# Mutating a nanobody against FliW

Target, the bacterial flagellar assembly factor FliW: MPKQKQTLIIPRLGTVRLSRRDIFHFPAGLIGFEQLKDYILVGSPDMEPLRWLIAVEDPTVGLPVLLPWYVLPHYELPAAYTDVTTYVPLVVVTLAAQATQITVNLKAPIVLNIRSRQGQQLILPGDRYSATHPLMLSADVASL

Starting nanobody: EVQLVESGGGLVQAGGSLRLSCVASGITIETSLIAWYRQPPGNERDWVATIARRFIRYADSVKGRFTVSRDNAKNTLYLQMNSLEPEDTATYYCWDPRRKIWGQGTLVTVSS

This is the structural model for those sequences.
Amino acid sequence: MPKQKQTLIIPRLGTVRLSRRDIFHFPAGLIGFEQLKDYILVGSPDMEPLRWLIAVEDPTVGLPVLLPWYVLPHYELPAAYTDVTTYVPLVVVTLAAQATQITVNLKAPIVLNIRSRQGQQLILPGDRYSATHPLMLSADVASL
Amino acid sequence: EVQLVESGGGLVQAGGSLRLSCVASGITIETSLIAWYRQPPGNERDWVATIARRFIRYADSVKGRFTVSRDNAKNTLYLQMNSLEPEDTATYYCWDPRRKIWGQGTLVTVSS
Repeated sequence: MPKQKQTLIIPRLGTVRLSRRDIFHFPAGLIGFEQLKDYILVGSPDMEPLRWLIAVEDPTVGLPVLLPWYVLPHYELPAAYTDVTTYVPLVVVTLAAQATQITVNLKAPIVLNIRSRQGQQLILPGDRYSATHPLMLSADVASL
Repeated sequence: EVQLVESGGGLVQAGGSLRLSCVASGITIETSLIAWYRQPPGNERDWVATIARRFIRYADSVKGRFTVSRDNAKNTLYLQMNSLEPEDTATYYCWDPRRKIWGQGTLVTVSS
């Protein structure tokens, strides 16, 4: 990892200054990007509530993410990950040109451990949650 | 300690309006995801609306009649309820899903 301070140029988001404590380490990587291990979570006011999980090793790789409760207010994580002082869950959004085609992967949440600065992606058991949950159900983005 | 405290409930005639408040402590309302729920008498709690930053989502049953807003200086979330109907009768709650914290609730009764 770079020194205490590093500048990262991120396509579409611009320049970000980061330090070691901004980085989450994913020992197993993310699904589809297993070779990329280090990520930062960045946001932009004009993209809220979306955040971007950006690979430090290759900043052209970025995953739009949301807190799962934006999508499904009763979303539940396994008991091991419910401690809010330790874990922050994120779900990956698949963007599309039409808002009705935007989906969210509720089956494979990314869990950040904000104490250890590690992350992992889970695959939840069973069929309770969809990998392609529509973002535009009855809870549309009418306030946009 | 995180607390959510609802107020503003009462008795109102059909067609009327009420504004509910949810005062938060221990969290910052501006940056928190908070939901409104309601529990009709003898029924389970139903989702009403969710606010996160600038994004607000409403249940179909309340769209166009209910509006969520907030006052960041008072750390308070509001639910403005217009064109109330008897089926809107319920105890209304704030919910912080990340921390799994409910407020105490405030009762709204809509008479015909």

The site on FliW comprised the helical residues P45, W69, Y70 and V71, the nearby loop residues E48, P49, L67, P73 to E76 and V84, and a C-terminal stretch between M136 and L144. Numbering runs sequentially along each chain and follows no antibody scheme. All structures and outcomes here were predicted by computation, and none was tested experimentally.

Each round mutated the incumbent, meaning the best design up to that point. The first incumbent was the starting nanobody, which could not be placed reliably on FliW.

## Round 1: R to Q at position 57, R to I at position 98

Neither binder arginine, R57 in CDR2 or R98 in CDR3, had an assignable contact. The predictions suggested that this pair may render the binder less potent than the incumbent. Placement stayed uncertain, leaving no contacts to explain the decline, and both mutations were dropped.

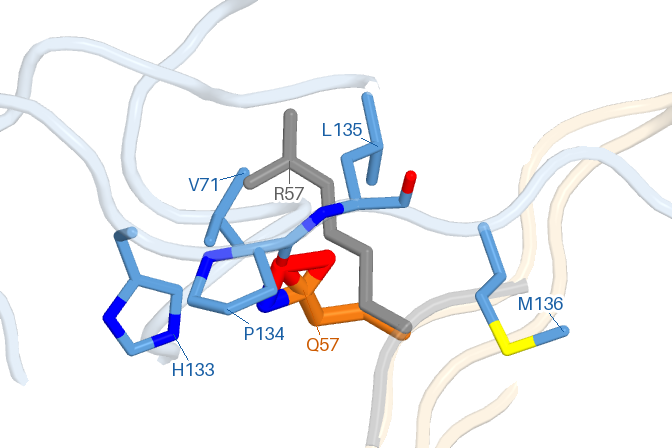
R to Q at position 57 near target V71 and H133 to M136, with the old binder overlaid on the new pose (old side chain gray, new orange, target blue). In every panel, a dashed line is a polar contact in that particular model; a bond that most other predictions lack is treated as absent in the text.

## Round 2: R to K at position 53, R to F at position 98

Binder R53 in CDR2, like R98, had no known partner. Under a lysine at 53 and an aromatic ring at 98, predicted affinity went down. There was again no dependable pose to interpret, and the starting design stayed.

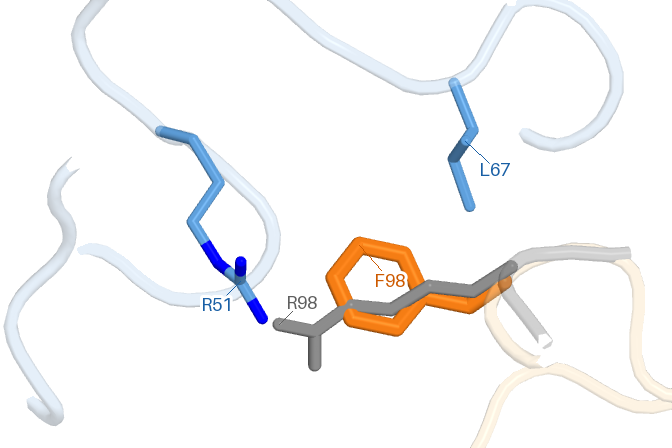
R to F at position 98 near target R51 and L67, with the old binder overlaid on the new pose.

## Round 3: R to P at position 98

Binder R98, still without a defined contact, was replaced alone. The predicted effect on affinity was beneficial, and the variant became the incumbent. A pose emerged with P98 resting against target W69. Proline restricts the backbone and stacks well on aromatic rings, so it may have both shaped CDR3 and given it a foothold.

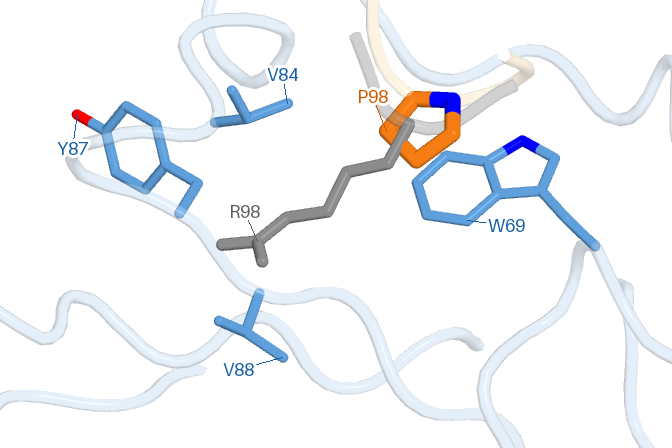
R to P at position 98, with target W69, V84, Y87 and V88.

## Round 4: W to F at position 95, P to A at position 97

In CDR3, binder W95 hydrogen-bonded to the backbone of target P73, while P97 lay against W69 and P73. Together, the mutations were predicted to make the binder more potent, and both were kept.

F95 traded the hydrogen bond for nonpolar contact with P73, and A97 retained both partners. Binder A35 also reached P73, and K100 gained a hydrogen bond to the backbone of target Y75. The smaller side chains perhaps let the surfaces settle closer, though their separate contributions were unknown.

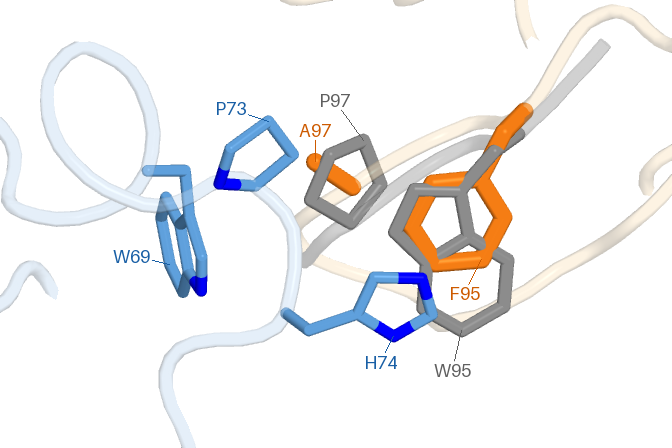
W to F at position 95 and P to A at position 97, with target W69, P73 and H74.

## Round 5: R to K at position 57, F to I at position 95

Binder R57 lay along target Y70 and hydrogen-bonded to its backbone, and F95 touched P73. Under these mutations, predicted affinity fell steeply, and they were discarded. The pose became unreliable. Lysine keeps the charge but lacks arginine's flat hydrogen-bonding group, and isoleucine lacks an aromatic face, so either loss could have mattered.

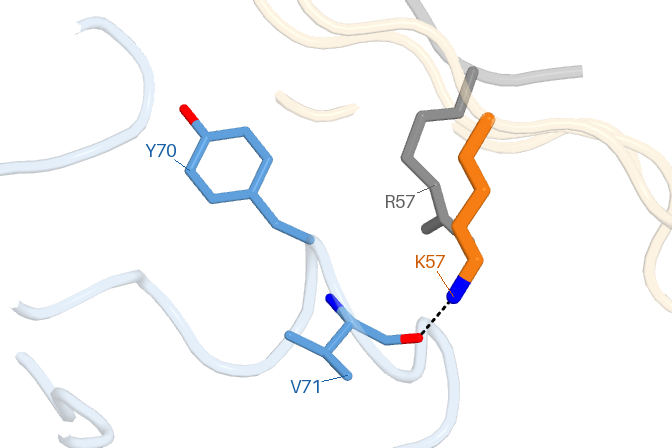
R to K at position 57, with target Y70 and V71.

## Round 6: L to W at position 33, K to S at position 100

Binder L33 in CDR1 nestled among target L67, W69 and Y70, while K100 hydrogen-bonded to the backbone of P73 and Y75. The computed effect on affinity was strongly detrimental, so the incumbent stood. The variant had no trustworthy placement. Tryptophan may have overfilled the hydrophobic patch, and serine was probably too short for lysine's bonds.

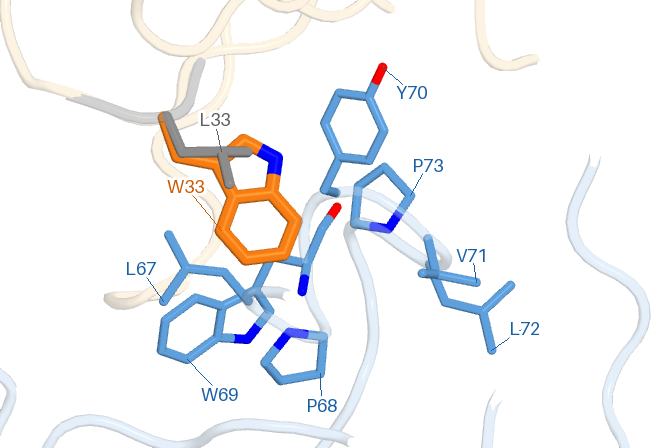
L to W at position 33 beside target L67 to P73, with the variant overlaid on the earlier pose.

## Round 7: P to R at position 98

This mutation restored the original arginine where binder P98 met target W69. It was predicted to leave the binder far less potent and was rejected. The defined pose disappeared. As a single change, it showed that the design still depended on proline after the round 4 mutations, plausibly for its rigidity and compact nonpolar ring.

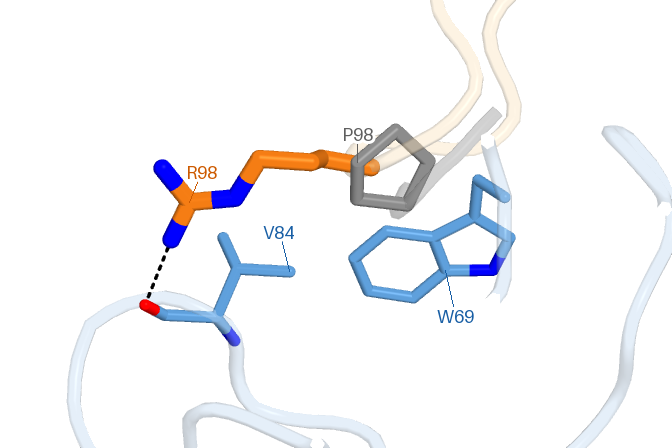
P to R at position 98, with target W69 and V84.

## Round 8: I to L at position 29, L to I at position 33

In CDR1, binder I29 had no consistent target contact, whereas L33 touched L67, W69 and Y70. Under the two isomer swaps, modelled affinity went up, and both were carried forward. L29 made no lasting contact either, and I33 kept L67 and W69 but left Y70. The contacts did not explain the gain, which might have come from a better-seated CDR1.

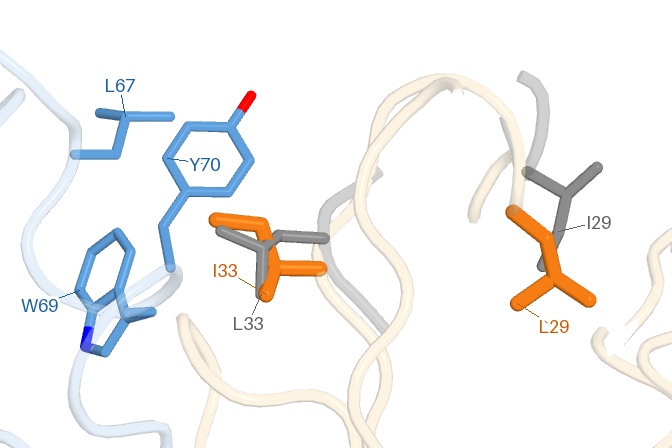
I to L at position 29 and L to I at position 33, with target L67, W69 and Y70.

## Round 9: R to Y at position 53, Y to K at position 58

In CDR2, binder R53 had no regular partner, and Y58 only grazed target D140. The expected effect on affinity was heavily detrimental, and neither mutation was kept. Yet Y53 met target E48, and K58 formed a salt bridge with D140. These contacts could not account for the loss, although exposed salt bridges often contribute little because water competes for both charges.

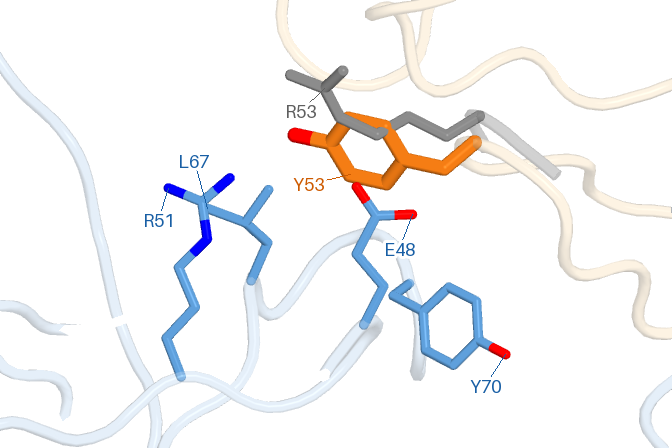
R to Y at position 53, with target E48, R51, L67 and Y70.

## Round 10: R to H at position 57, P to A at position 98

Binder R57 now hydrogen-bonded to the backbone of target Y70 and V71, and P98 still leaned on W69. The modelling indicated that this pair may render the binder much less potent, so the incumbent remained. No credible pose survived. Histidine lacks arginine's reach and alanine lacks proline's constraint, and either could have been responsible.

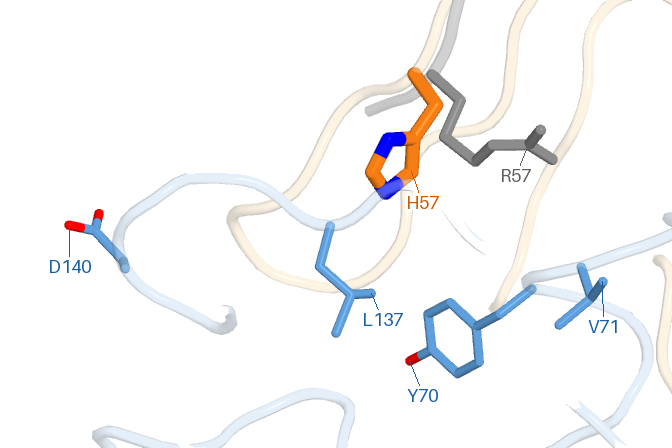
R to H at position 57, with target Y70, V71, L137 and D140.

## Round 11: A to G at position 52, F to W at position 55

In CDR2, binder A52 touched target Y70, and F55 sat against E48 and P49. Under these mutations, predicted affinity rose, giving a new incumbent.

G52 had no persistent contact, but W55 spanned P49 and Y70. Binder R54 picked up E48, while R57 lost its bond to V71. Removing the methyl group at 52 may have made room for the larger indole to reach Y70, though neither mutation was tried alone.

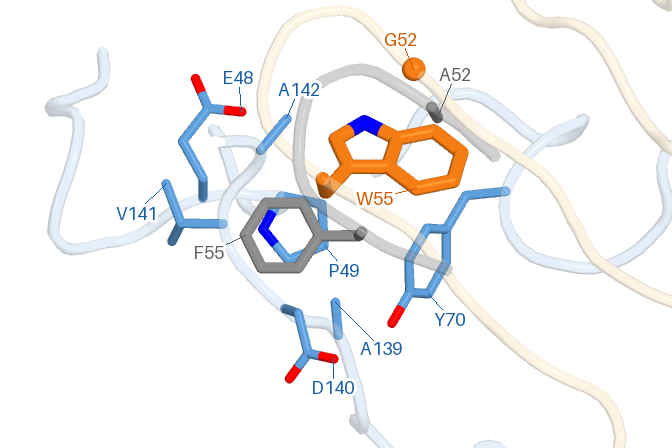
A to G at position 52 and F to W at position 55, with target E48, P49, Y70 and A139 to A142.

## Round 12: W to R at position 55, P to M at position 98

Binder W55 bridged target P49 and Y70, and P98 covered W69. The predicted effect on affinity was severely detrimental, and the pair was set aside. The binder could no longer be positioned with confidence. Two rings had given way to flexible chains, one charged, which probably suited these nonpolar surfaces poorly.

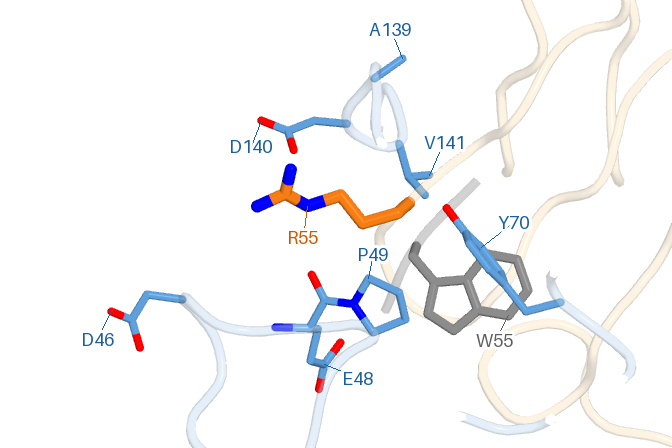
W to R at position 55, with target D46, E48, P49, Y70 and A139 to V141.

## Round 13: W to F at position 55, I to D at position 56

Next to binder W55 and its P49 and Y70 contacts, I56 touched target A142 and shared a backbone hydrogen bond with D140. The mutations were predicted to make the binder far less potent and were not retained.

F55 kept both partners, but D56 held none and the pose shifted. Binder R54 lost its backbone bond to A142, and R57 stopped lying against Y70. New links from binder I33 to Y70 and from R57 to the V71 backbone did not compensate. Aspartate may have been repelled by target D140, loosening the backbone pairing.

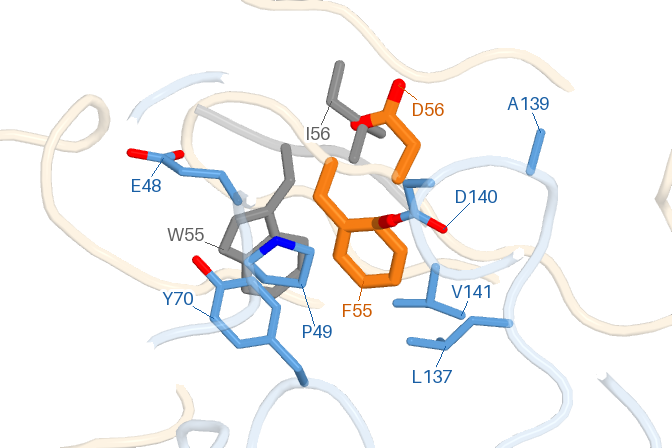
W to F at position 55 and I to D at position 56, with target E48, P49, Y70, L137 and A139 to V141.

## Round 14: W to F at position 55, A to P at position 97

Both positions reverted to their starting residues, replacing binder W55 at target P49 and Y70, and A97 at W69 and P73. Under this pair, computed affinity went down, and the incumbent held. F55 and P97 kept the same partners, so any cause was subtler, perhaps a smaller ring surface or a stiffer CDR3.

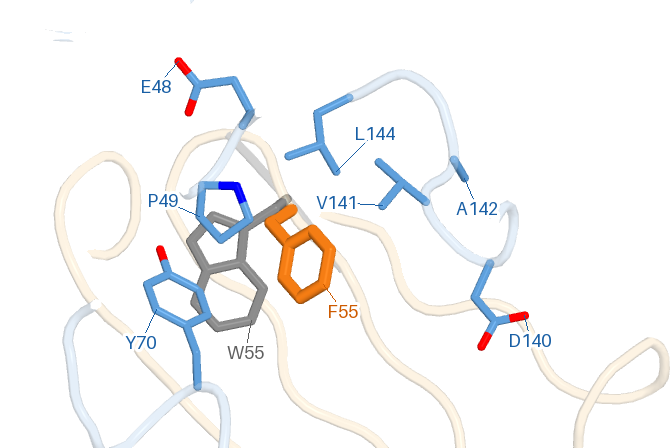
W to F at position 55, with target E48, P49, Y70, D140 to A142 and L144.

## Round 15: R to Q at position 54, R to M at position 57

Binder R54 lay against target E48 and paired its backbone with A142, while R57 both touched Y70 and bonded to its backbone. The modelled effect on affinity was strongly detrimental, and both mutations were dropped. The pose was no longer dependable. Removing two positive charges near acidic target residues may have hurt, and methionine's side chain could not donate R57's hydrogen bond.

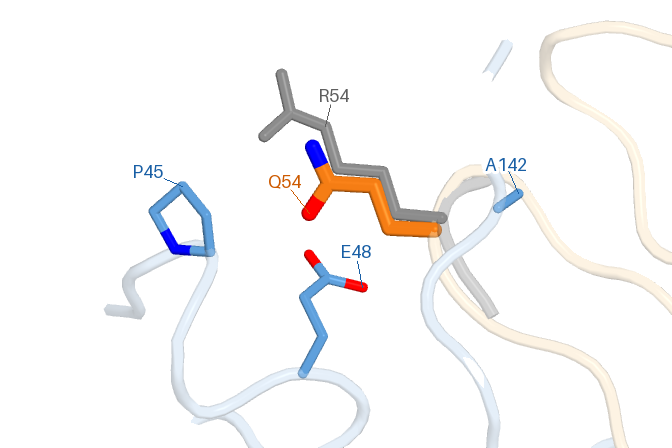
R to Q at position 54 near target P45, E48 and A142, with the variant overlaid on the earlier pose.

## Round 16: W to Y at position 55, A to P at position 97

Binder W55 again started against target P49 and Y70, and A97 against W69 and P73. The predictions suggested that this pair may render the binder much less potent, so it was rejected.

Y55 and P97 kept those partners, but the surrounding contacts changed as in round 13, including loss of the bond between binder R54 and target A142. The variant differed from round 14's only by a hydroxyl, which may have been awkward to accommodate and displaced CDR2.

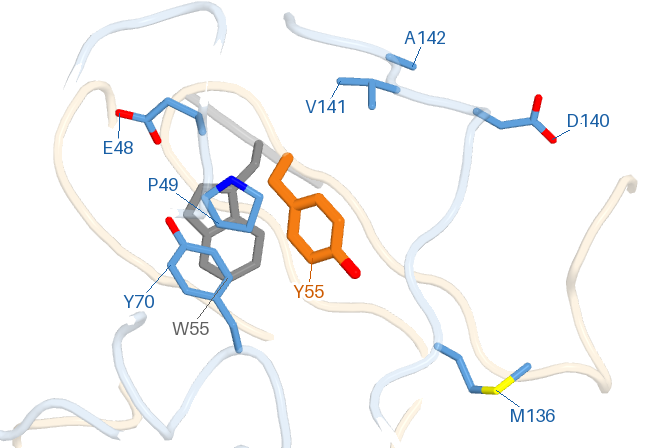
W to Y at position 55, with target E48, P49, Y70, M136 and D140 to A142.

## The final design

The best design was the round 11 incumbent: EVQLVESGGGLVQAGGSLRLSCVASGITLETSIIAWYRQPPGNERDWVATIGRRWIRYADSVKGRFTVSRDNAKNTLYLQMNSLEPEDTATYYCFDAPRKIWGQGTLVTVSS

It carried L29, I33, G52, W55, F95, A97 and P98. Its interface was modelled with confidence, and it was predicted to bind far better than the starting nanobody.

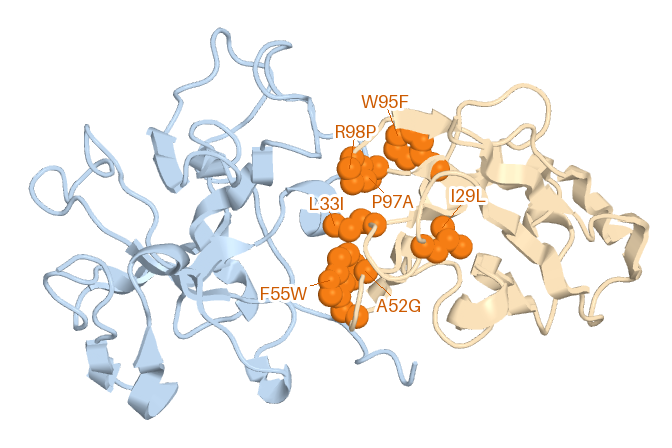
The final complex, with the target pale blue, the binder pale orange and side chains that differ from the start as orange spheres.

## What FliW wants from a binder

The predictions favored compact nonpolar side chains around target W69 and P73. The clearest case was proline at binder position 98, the only position mutated alone. Binder I33, A35, F95 and A97 completed that patch. Framework Y37 and W102 met target H74, and the long K100 side chain reached the backbone of Y75.

In CDR2, the predictions favored tryptophan at 55, accompanied by glycine at 52, across target P49 and Y70. They also favored keeping arginine at 57 for Y70, and keeping R54 and a hydrophobic I56, whose backbones paired with target A142 and D140.

They argued against replacing P98 or R57, and against bulk at 33, charge or a hydroxyl at 55, and an acid at 56. Apart from P98, these warnings came from paired mutations and were less certain. An added salt bridge was no guarantee of better predicted binding.